# Shaping a nanobody against a Micromonosporaceae response regulator

The target is a response regulator transcription factor from Micromonosporaceae, or possibly one domain of it, and the binder is a 119-residue nanobody. All structures and binding outcomes here are computed, and none has been checked by experiment.

Target sequence: MLTALQHEIVRMLARGASDRHIAHRLGLGLRTVQRHVSTIMQLLRVQSRFEAGVAVTRAGLLEELDAGARRSTDPTPDRPGGSGATT

Starting nanobody: EVQLLESGGGLVQPGGSLRLSCAASGRTSRIIFQAWFRQAPGKERELVSEIGILGNESYADSVKGRFTISRDNSKNTLYLQMNSLKPEDTAVYYCNAGRFRGGGLVEYWGQGTLVTVSS

Predicted starting complex, target first:
């Protein structure tokens, strides 16, 4: 399971951010970012940051992570609102 | 959510060939990797071959040059072409796929198909 932090790192990887840029933007140490990026690359079965960006996009990972976050904060996003037509 | 069904196993002589198929159904559009594993009696399940979303292939050393993984995305089917089969290839072969769901990696497994290599 990706953490909320790793979710943000995935978003920045998909935009082509360097580890230094990610560390700066998220207020993290460079080694911490490198460790997270390595973990993400292993999960995606890729060997380079370029491949990671392509894989994130093709796998729809950002959409899945955004949907997961939406489900935790909005438990009924797809629920039909008061469909009285069924009576 | 993803169902995997293997086929193509059977009894074959040493040196023979088999082609395994794994049909995937359900939510297959976001699979990030697909793989074949095998488990011989009394042994741990081992990775045989894997293909990623970018088409990168990998193989266990014991099968390199003899086995070929491939897929047909139009049929949602993964294949394993097994040539030059040896008795040590005897195992139940499992299809495996991984996808992200709700921020995590979820893996799916088939029921397995038996391959017996015997004289």
């Amino acid at each position: 399971m990706l953490t909320a932090l790793q979710h943000e790192i995935v978003r920045m990887l998909a935009r082509g951010a360097s580890d230094r840029h990610i560390a700066h933007r998220l207020g993290l140490g460079l080694r911490t970012v490198q460790r997270h990026v390595s973990t993400i690359m292993q999960l995606l079965r890729v060997q380079s940051r370029f491949e990671a960006g392509v894989a994130v996009t093709r796998a729809g990972l950002l959409e899945e992570l955004d949907a997961g976050a939406r489900r935790s904060t909005d438990p009924t996003p797809d629920r039909p609102g008061g469909s009285g037509a069924t009576t | 959510e993803v169902q995997l069904l293997e086929s193509g196993g059977g009894l074959v002589q040493p040196g023979g060939s088999l082609r395994l198929s794994c049909a995937a159904s359900g939510r297959t559009s976001r699979i990030i990797f697909q793989a074949w594993f095998r488990q011989a009696p009394g042994k741990e399940r081992e990775l045989v071959s894997e293909i990623g979303i970018l088409g990168n292939e990998s193989y266990a050393d014991s099968v390199k040059g003899r086995f070929t993984i491939s897929r047909d995305n139009s049929k949602n089917t993964l294949y394993l072409q097994m040539n030059s089969l040896k008795p040590e290839d005897t195992a139940v072969y499992y299809c495996n796929a991984g996808r992200f769901r709700g921020g995590g990696l979820v893996e799916y497994w088939g029921q397995g198909t038996l391959v017996t290599v015997s004289s």

Numbering runs sequentially along each chain rather than following an antibody scheme.

The starting design sits on a largely helical surface. In CDR1, Arg30 pairs with target Glu64, while Ile32 and Phe33 rest on target Leu44 and Arg45. In CDR2, Glu50 and Asn56 make polar contacts with target Arg45, and Ile53 and Leu54 lie along the target helix from Glu51 to Ala59. CDR3 sets Phe100 against target Leu2, Leu44 and Leu61, and reaches target Glu64 through Arg99 and Gly102.

Each variant is made from the best design so far, the incumbent, and compared with it. Substitutions always refer to the nanobody.

## The edges near target Glu64 and Leu2

What happens when R30K is paired with G103N? Arg30 lies against target Ala59 and Gly60 besides its salt bridge to Glu64, and Gly103 makes a backbone-to-backbone hydrogen bond with target Leu2.

The pair is computed to be favorable and becomes the incumbent. Lys30 keeps the salt bridge and the Ala59 contact. Asn103 keeps the backbone bond, adds another hydrogen bond to the Leu2 backbone and packs against target Met1 and Leu2. Fuller contact with the target's N-terminus may help, though the two substitutions cannot be separated.

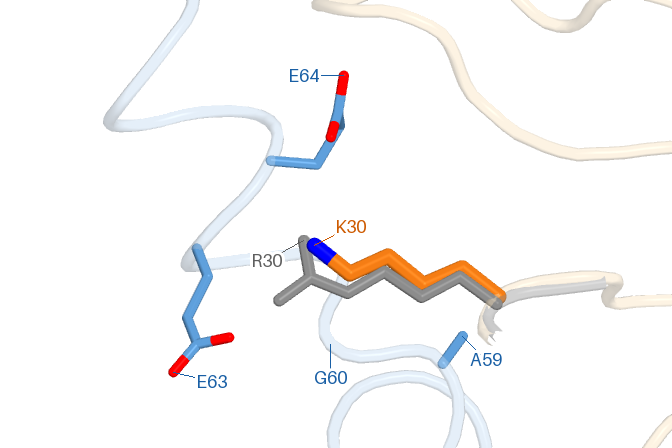
R30K beside target Ala59, Gly60 and Glu64, with the old side chain in gray, the new one in orange and target residues in blue. Dashes in these pictures mark polar contacts in a single prediction; some don't hold up in repeat predictions, and the text doesn't count them.

How does the design respond to K30S, G104S and E107Q? Lys30 contacts target Ala59 and Glu64, Gly104 grazes target Met1, and Glu107 has no lasting partner on the target.

This variant is predicted to be helpful, and all three substitutions carry forward. Ser30 gives up the salt bridge and only brushes Ala59, while Ser104 and Gln107 add no contacts. The contacts do not explain the gain, but they suggest that this salt bridge is dispensable.

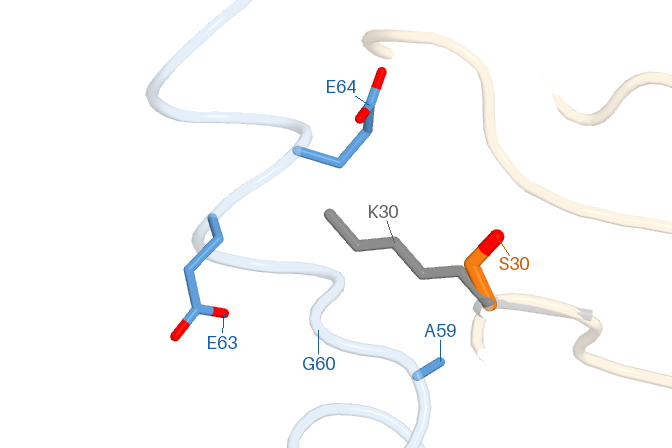
K30S near target Ala59, Gly60, Glu63 and Glu64.

What do F100W and N103I do to CDR3? In the incumbent, Phe100 nestles against target Leu2, Leu43 and Leu61, and Asn103 both touches and hydrogen-bonds to target Leu2.

The result is computed to be strongly unfavorable. Trp100 keeps the three leucines and also reaches Glu64. Ile103 retains the backbone-to-backbone bond but loses the extra one, and packs on target Met1 and Leu65 instead of Leu2. Two bulky groups may be more than this loop can seat comfortably.

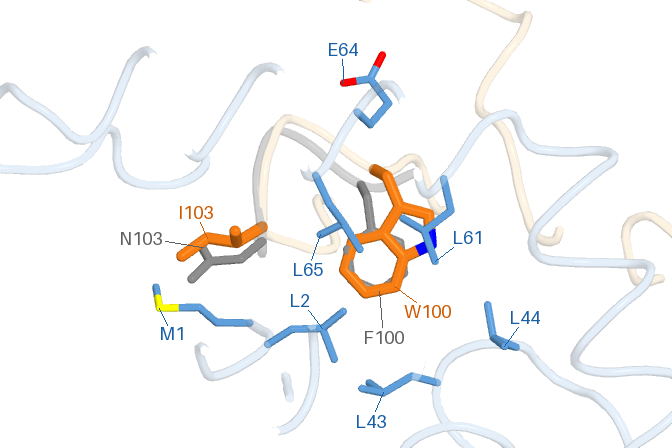
F100W and N103I among target Met1, Leu2, Leu43, Leu61, Glu64 and Leu65, with the old binder laid onto the new pose.

And if N103A comes with S58K? Asn103 has its two hydrogen bonds to target Leu2, whereas the nanobody's Ser58 makes no steady contact.

These substitutions are computed to be favorable and join the incumbent. Ala103 preserves the backbone-to-backbone bond and the packing on Leu2, and Lys58 finds no stable partner. Asparagine's extra bond therefore seems unnecessary, and a methyl group may suit the leucine well enough, although Lys58 could contribute indirectly.

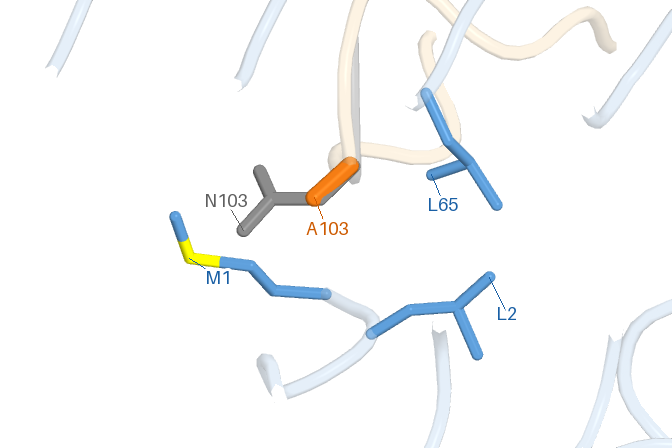
N103A next to target Met1, Leu2 and Leu65.

## Around target Leu44 and Arg45

How do I32W and S104V fare? Ile32 rests on target Leu44, and Ser104 skims target Met1.

They are predicted to be very harmful. Trp32 hydrogen-bonds to the Leu44 backbone and spreads onto target Ala55, Ala59 and Leu61, while Val104 packs on Met1. However, the pose shifts, and the nanobody's Ile53, Asn56 and Arg99 lose their links to target Arg58, Glu51 and Glu64, respectively. The large indole may gain its contacts by displacing the rest of the binder.

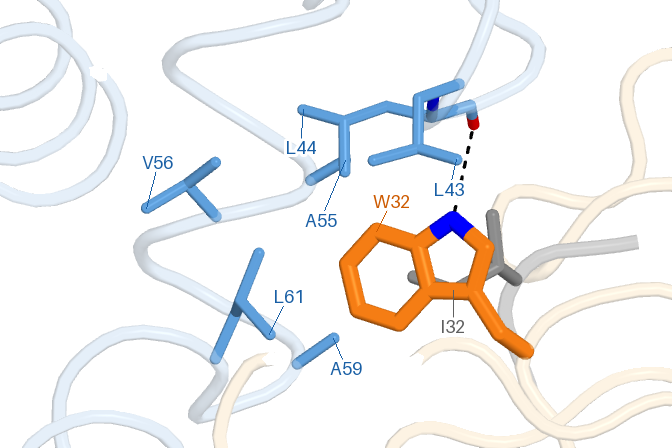
I32W amid target Leu43, Leu44, Ala55, Ala59 and Leu61.

What about I32F together with R27Y and G52A? Ile32 sits on target Leu44, while Arg27 and Gly52 make glancing contact with target Glu64 and Arg45, respectively.

The combination is computed to be unfavorable. Phe32 extends to target Ala55, Ala59 and Leu61, Ala52 presses on Arg45, and Tyr27 has no steady contact. The nanobody's Asn56 loses its hydrogen bond to the Arg45 backbone, so added bulk may be trading a well-placed polar bond for less useful packing.

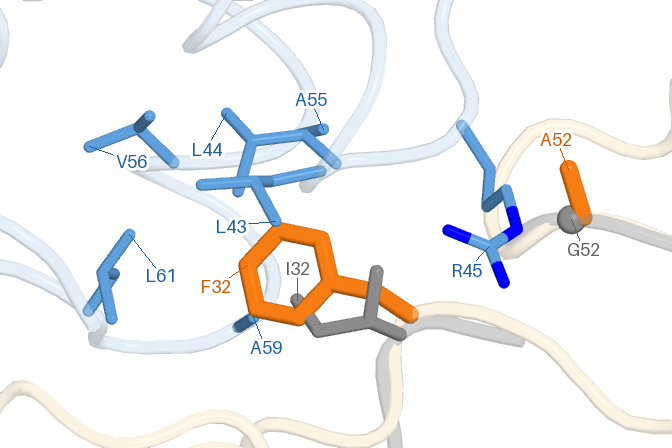
I32F and G52A near target Leu44, Arg45, Ala55, Ala59 and Leu61.

What follows from S30T, E50D and R101V? Glu50 lies along target Arg45 and forms a salt bridge with it. Ser30 and Arg101 lightly touch target Ala59 and Glu64, respectively.

The prediction is that this set is harmful. Asp50 keeps the salt bridge but loses the packing, while Thr30 and Val101 remain marginal. Glutamate's extra methylene may matter, though removing a positive charge near Glu64 could also cost something.

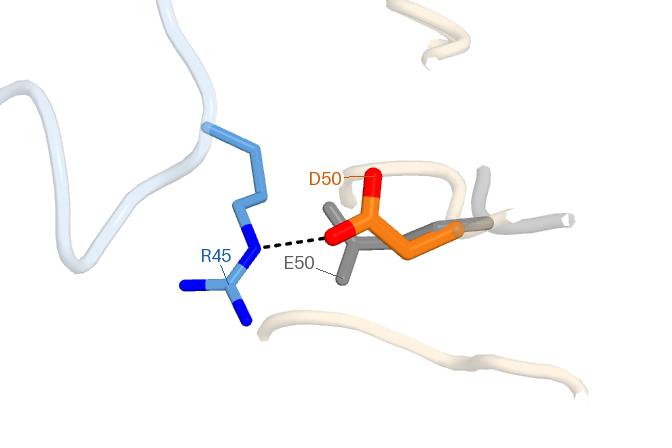
E50D facing target Arg45.

What is the effect of I32L with L105Y? Ile32 contacts target Leu44, and Leu105 just reaches target Leu43 and Arg45.

This pair is computed to be highly unfavorable. Leu32 still rests on Leu44, and Tyr105 merely grazes target Met1 and Arg45. Such small contact changes do not account for the drop. Isoleucine's branching could matter, or tyrosine could fit poorly.

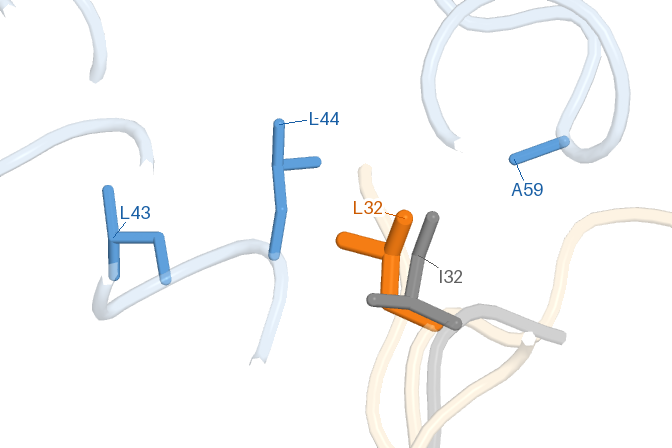
I32L beside target Leu43, Leu44 and Ala59.

## The helical face and its flanking loops

How does CDR2 take G52E, I53G and L54R? Gly52 skims target Arg45, Ile53 covers target Ala55, Arg58 and Ala59, and Leu54 lies on target Val46, Glu51, Val54, Ala55 and Arg58.

The change is predicted to be severely harmful. No reliable pose emerges, so new contacts cannot be assigned. Removing two nonpolar side chains while adding two charges plausibly dismantles the patch that seats this loop.

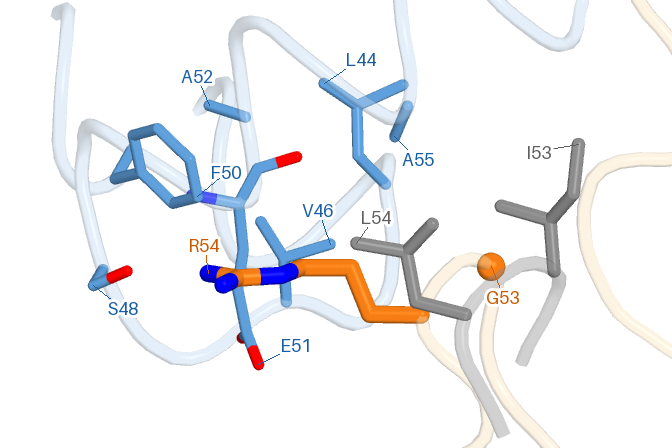
L54R and I53G near target Leu44, Val46, Glu51 and Ala55, with the variant laid onto the earlier design's pose.

Where do I53T and G102F lead? Ile53 spans target Ala55, Arg58 and Ala59, and the Gly102 backbone hydrogen-bonds to target Glu64.

Together they are computed to be markedly unfavorable. Thr53 gains a backbone hydrogen bond to Arg58 but loses Ala59, and neighboring Leu54 loses Ala55. Phe102 keeps the Glu64 bond and reaches target Ala67, Gly68 and Arg71. That peripheral packing may be poor compensation for thinner coverage of the helix.

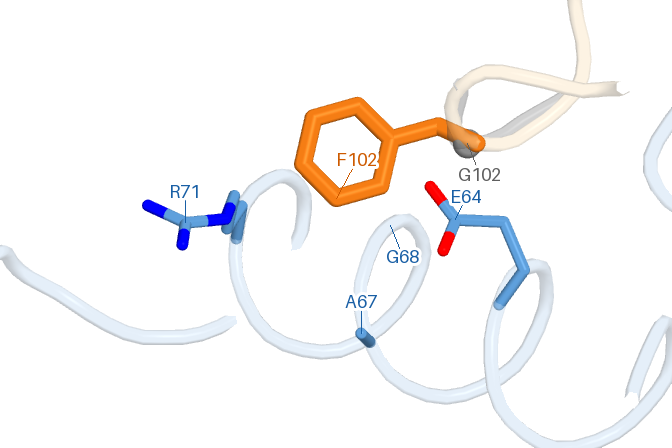
G102F alongside target Glu64, Ala67, Gly68 and Arg71.

What comes of L54K, F100R and A103I? Leu54 covers the target patch around Val46 and Val54, Phe100 contacts target Leu2 and Leu61, and Ala103 touches and hydrogen-bonds to target Leu2.

This variant is predicted to be very harmful, and its placement on the target is too uncertain to read contacts from. Putting charged residues on two largely nonpolar patches is a likely cause, since burying a charge means stripping away its water.

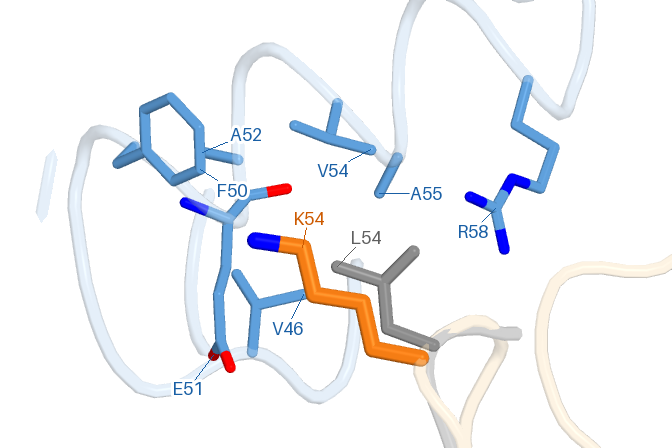
L54K near target Val46, Glu51, Val54, Ala55 and Arg58, with the variant laid onto the earlier design's pose.

How does CDR1 handle S30R and F33N? Ser30 brushes target Ala59, and Phe33 lies against target Arg45.

The outcome is computed to be strongly unfavorable. Arg30 regains target Ala59, Gly60 and the salt bridge to Glu64, but the nanobody's Arg99 loses its own bridge to that glutamate. Asn33 still touches Arg45, though without an aromatic face to offer it. Either the lost ring or the exchange of salt bridges could be responsible.

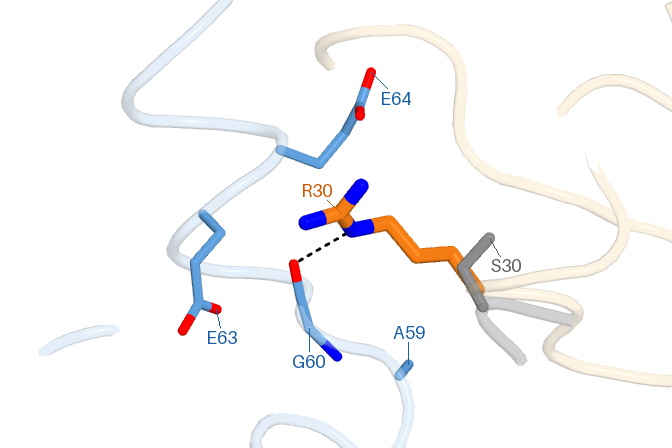
S30R near target Ala59, Gly60, Glu63 and Glu64.

What if I32F, L54F and L105V arrive together? Ile32 rests on target Leu44, Leu54 stretches from target Val46 to Arg58, and Leu105 lightly touches target Leu43 and Arg45.

The trio is predicted to be harmful. Phe32 adds target Ala59, Phe54 loses Arg58, and Val105 only skims Leu43. The nanobody's Phe100 leaves target Leu2 for Leu43, Leu44 and Ala59, and Glu50 stops packing on Arg45. The new rings may be nudging established contacts out of register.

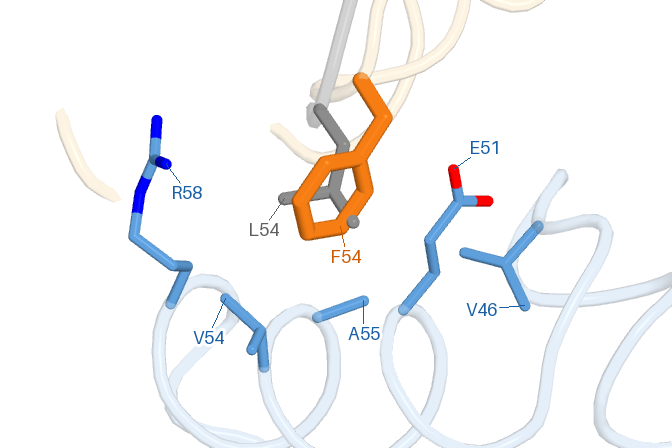
L54F against target Val46, Glu51, Val54, Ala55 and Arg58.

How do R101N, G102K and A103M affect the CDR3 tip? Arg101 grazes target Glu64, while the backbones of Gly102 and Ala103 bond to target Glu64 and Leu2, respectively.

They are computed to be unfavorable. Both backbone bonds survive and Asn101 stays marginal. Lys102 forms no salt bridge, and Met103 extends from Leu2 to target Thr3 and Leu65. No lost contact explains the result, though the loop may prefer glycine's flexibility and a small neighbor.

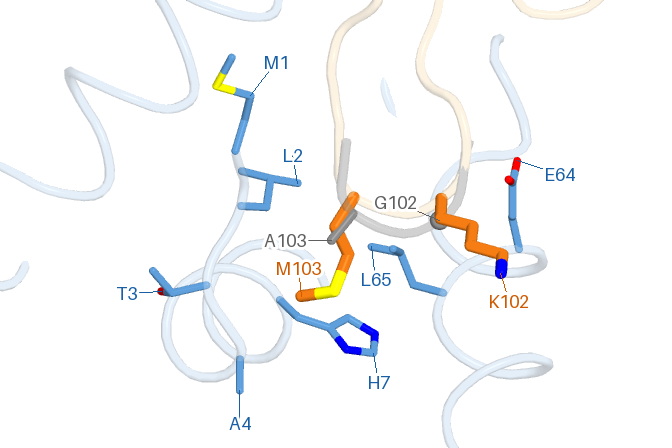
A103M and G102K near target Met1, Leu2, Thr3, Glu64 and Leu65.

What happens with S29F and L54V? Ser29 makes faint contact with target Arg58 and Ala59, and Leu54 packs on target Val46, Glu51, Val54, Ala55 and Arg58.

The pair is predicted to be harmless, but it offers no clear gain, so the incumbent stays. Phe29 remains peripheral. Val54 keeps all of leucine's partners except Arg58, which now hydrogen-bonds to the backbone of the nanobody's Ile53. A smaller aliphatic residue appears able to serve this patch.

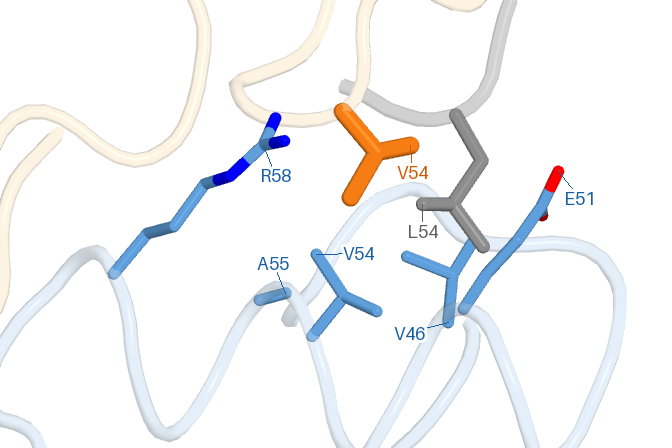
L54V against target Val46, Glu51, Val54, Ala55 and Arg58.

How does I53T fare alongside L105F? Ile53 lies across target Ala55, Arg58 and Ala59, and Leu105 sits at the fringe of target Leu43 and Arg45.

This pairing is computed to be sharply unfavorable. Thr53 retains only Arg58, and Phe105 just grazes Leu43. The nanobody's Glu50 and Leu54 stop packing on target Arg45 and Ala55, and Asn56 loses its bond to target Glu51. Both Thr53 variants weaken helix coverage, suggesting that isoleucine helps seat CDR2, although the ring at 105 may share the blame.

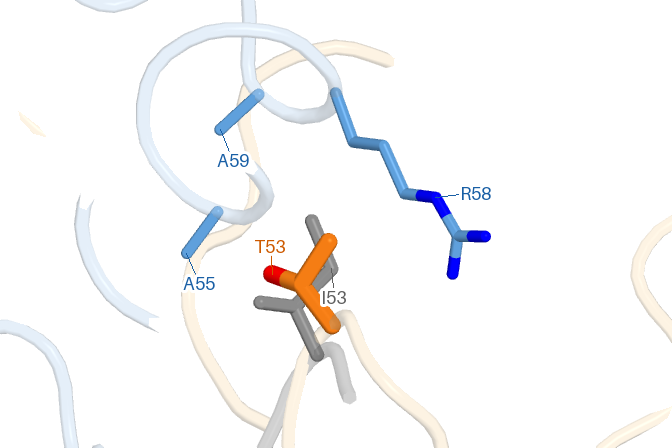
I53T opposite target Ala55, Arg58 and Ala59.

What do N56T and A103V bring? Asn56 hydrogen-bonds to target Glu51 and the Arg45 backbone, and Ala103 rests on and bonds to target Leu2.

The substitutions are predicted to be harmful. Thr56 loses both hydrogen bonds and only brushes target Arg45 and Gln47. Val103 keeps its hold on Leu2 and adds target Met1 and Leu65. Threonine probably cannot bridge the two partners that the longer amide reaches.

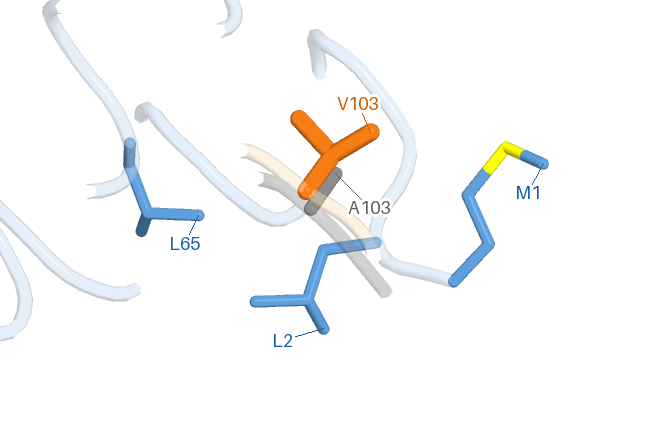
A103V beside target Met1, Leu2 and Leu65.

## What the target wants

The best design overall is the incumbent formed by S58K and N103A. It differs from the start by R30S, S58K, G103A, G104S and E107Q. Its predicted binding is far better than the starting design's, with moderate confidence in the modeled interface.

Final nanobody: EVQLLESGGGLVQPGGSLRLSCAASGRTSSIIFQAWFRQAPGKERELVSEIGILGNEKYADSVKGRFTISRDNSKNTLYLQMNSLKPEDTAVYYCNAGRFRGASLVQYWGQGTLVTVSS

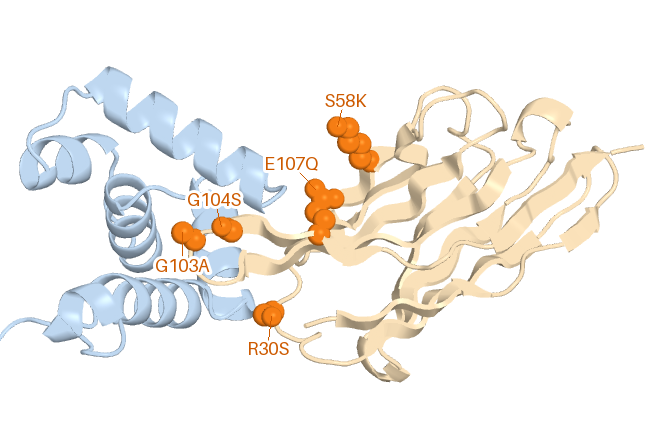
The whole final complex, with the target in pale blue, the nanobody in pale orange and side chains that differ from the start as orange spheres.

Because every variant combines substitutions, preferences at single positions are inferences. The predictions favor nonpolar side chains of fitting size: Ile32 on target Leu44, Ile53 over target Ala55 and Ala59, leucine or perhaps valine at 54 on the target's Val46 and Val54 patch, and Phe100 against target Leu2 and Leu61.

Around target Arg45, they favor the ring of Phe33, the long acidic side chain of Glu50 and the amide of Asn56, which also reaches target Glu51. At target Glu64, they favor keeping the Arg99 salt bridge and the Gly102 backbone bond, with no need for a charge at position 30. A small residue at 103 suits the backbone pairing with target Leu2.

The predictions argue against aromatic rings at 32 and 105, charges at 54 and 100, smaller or polar residues at 53, and bulky nonpolar groups at 102 and 103. Extra contacts often accompany poorer predicted binding here, particularly when established ones are displaced.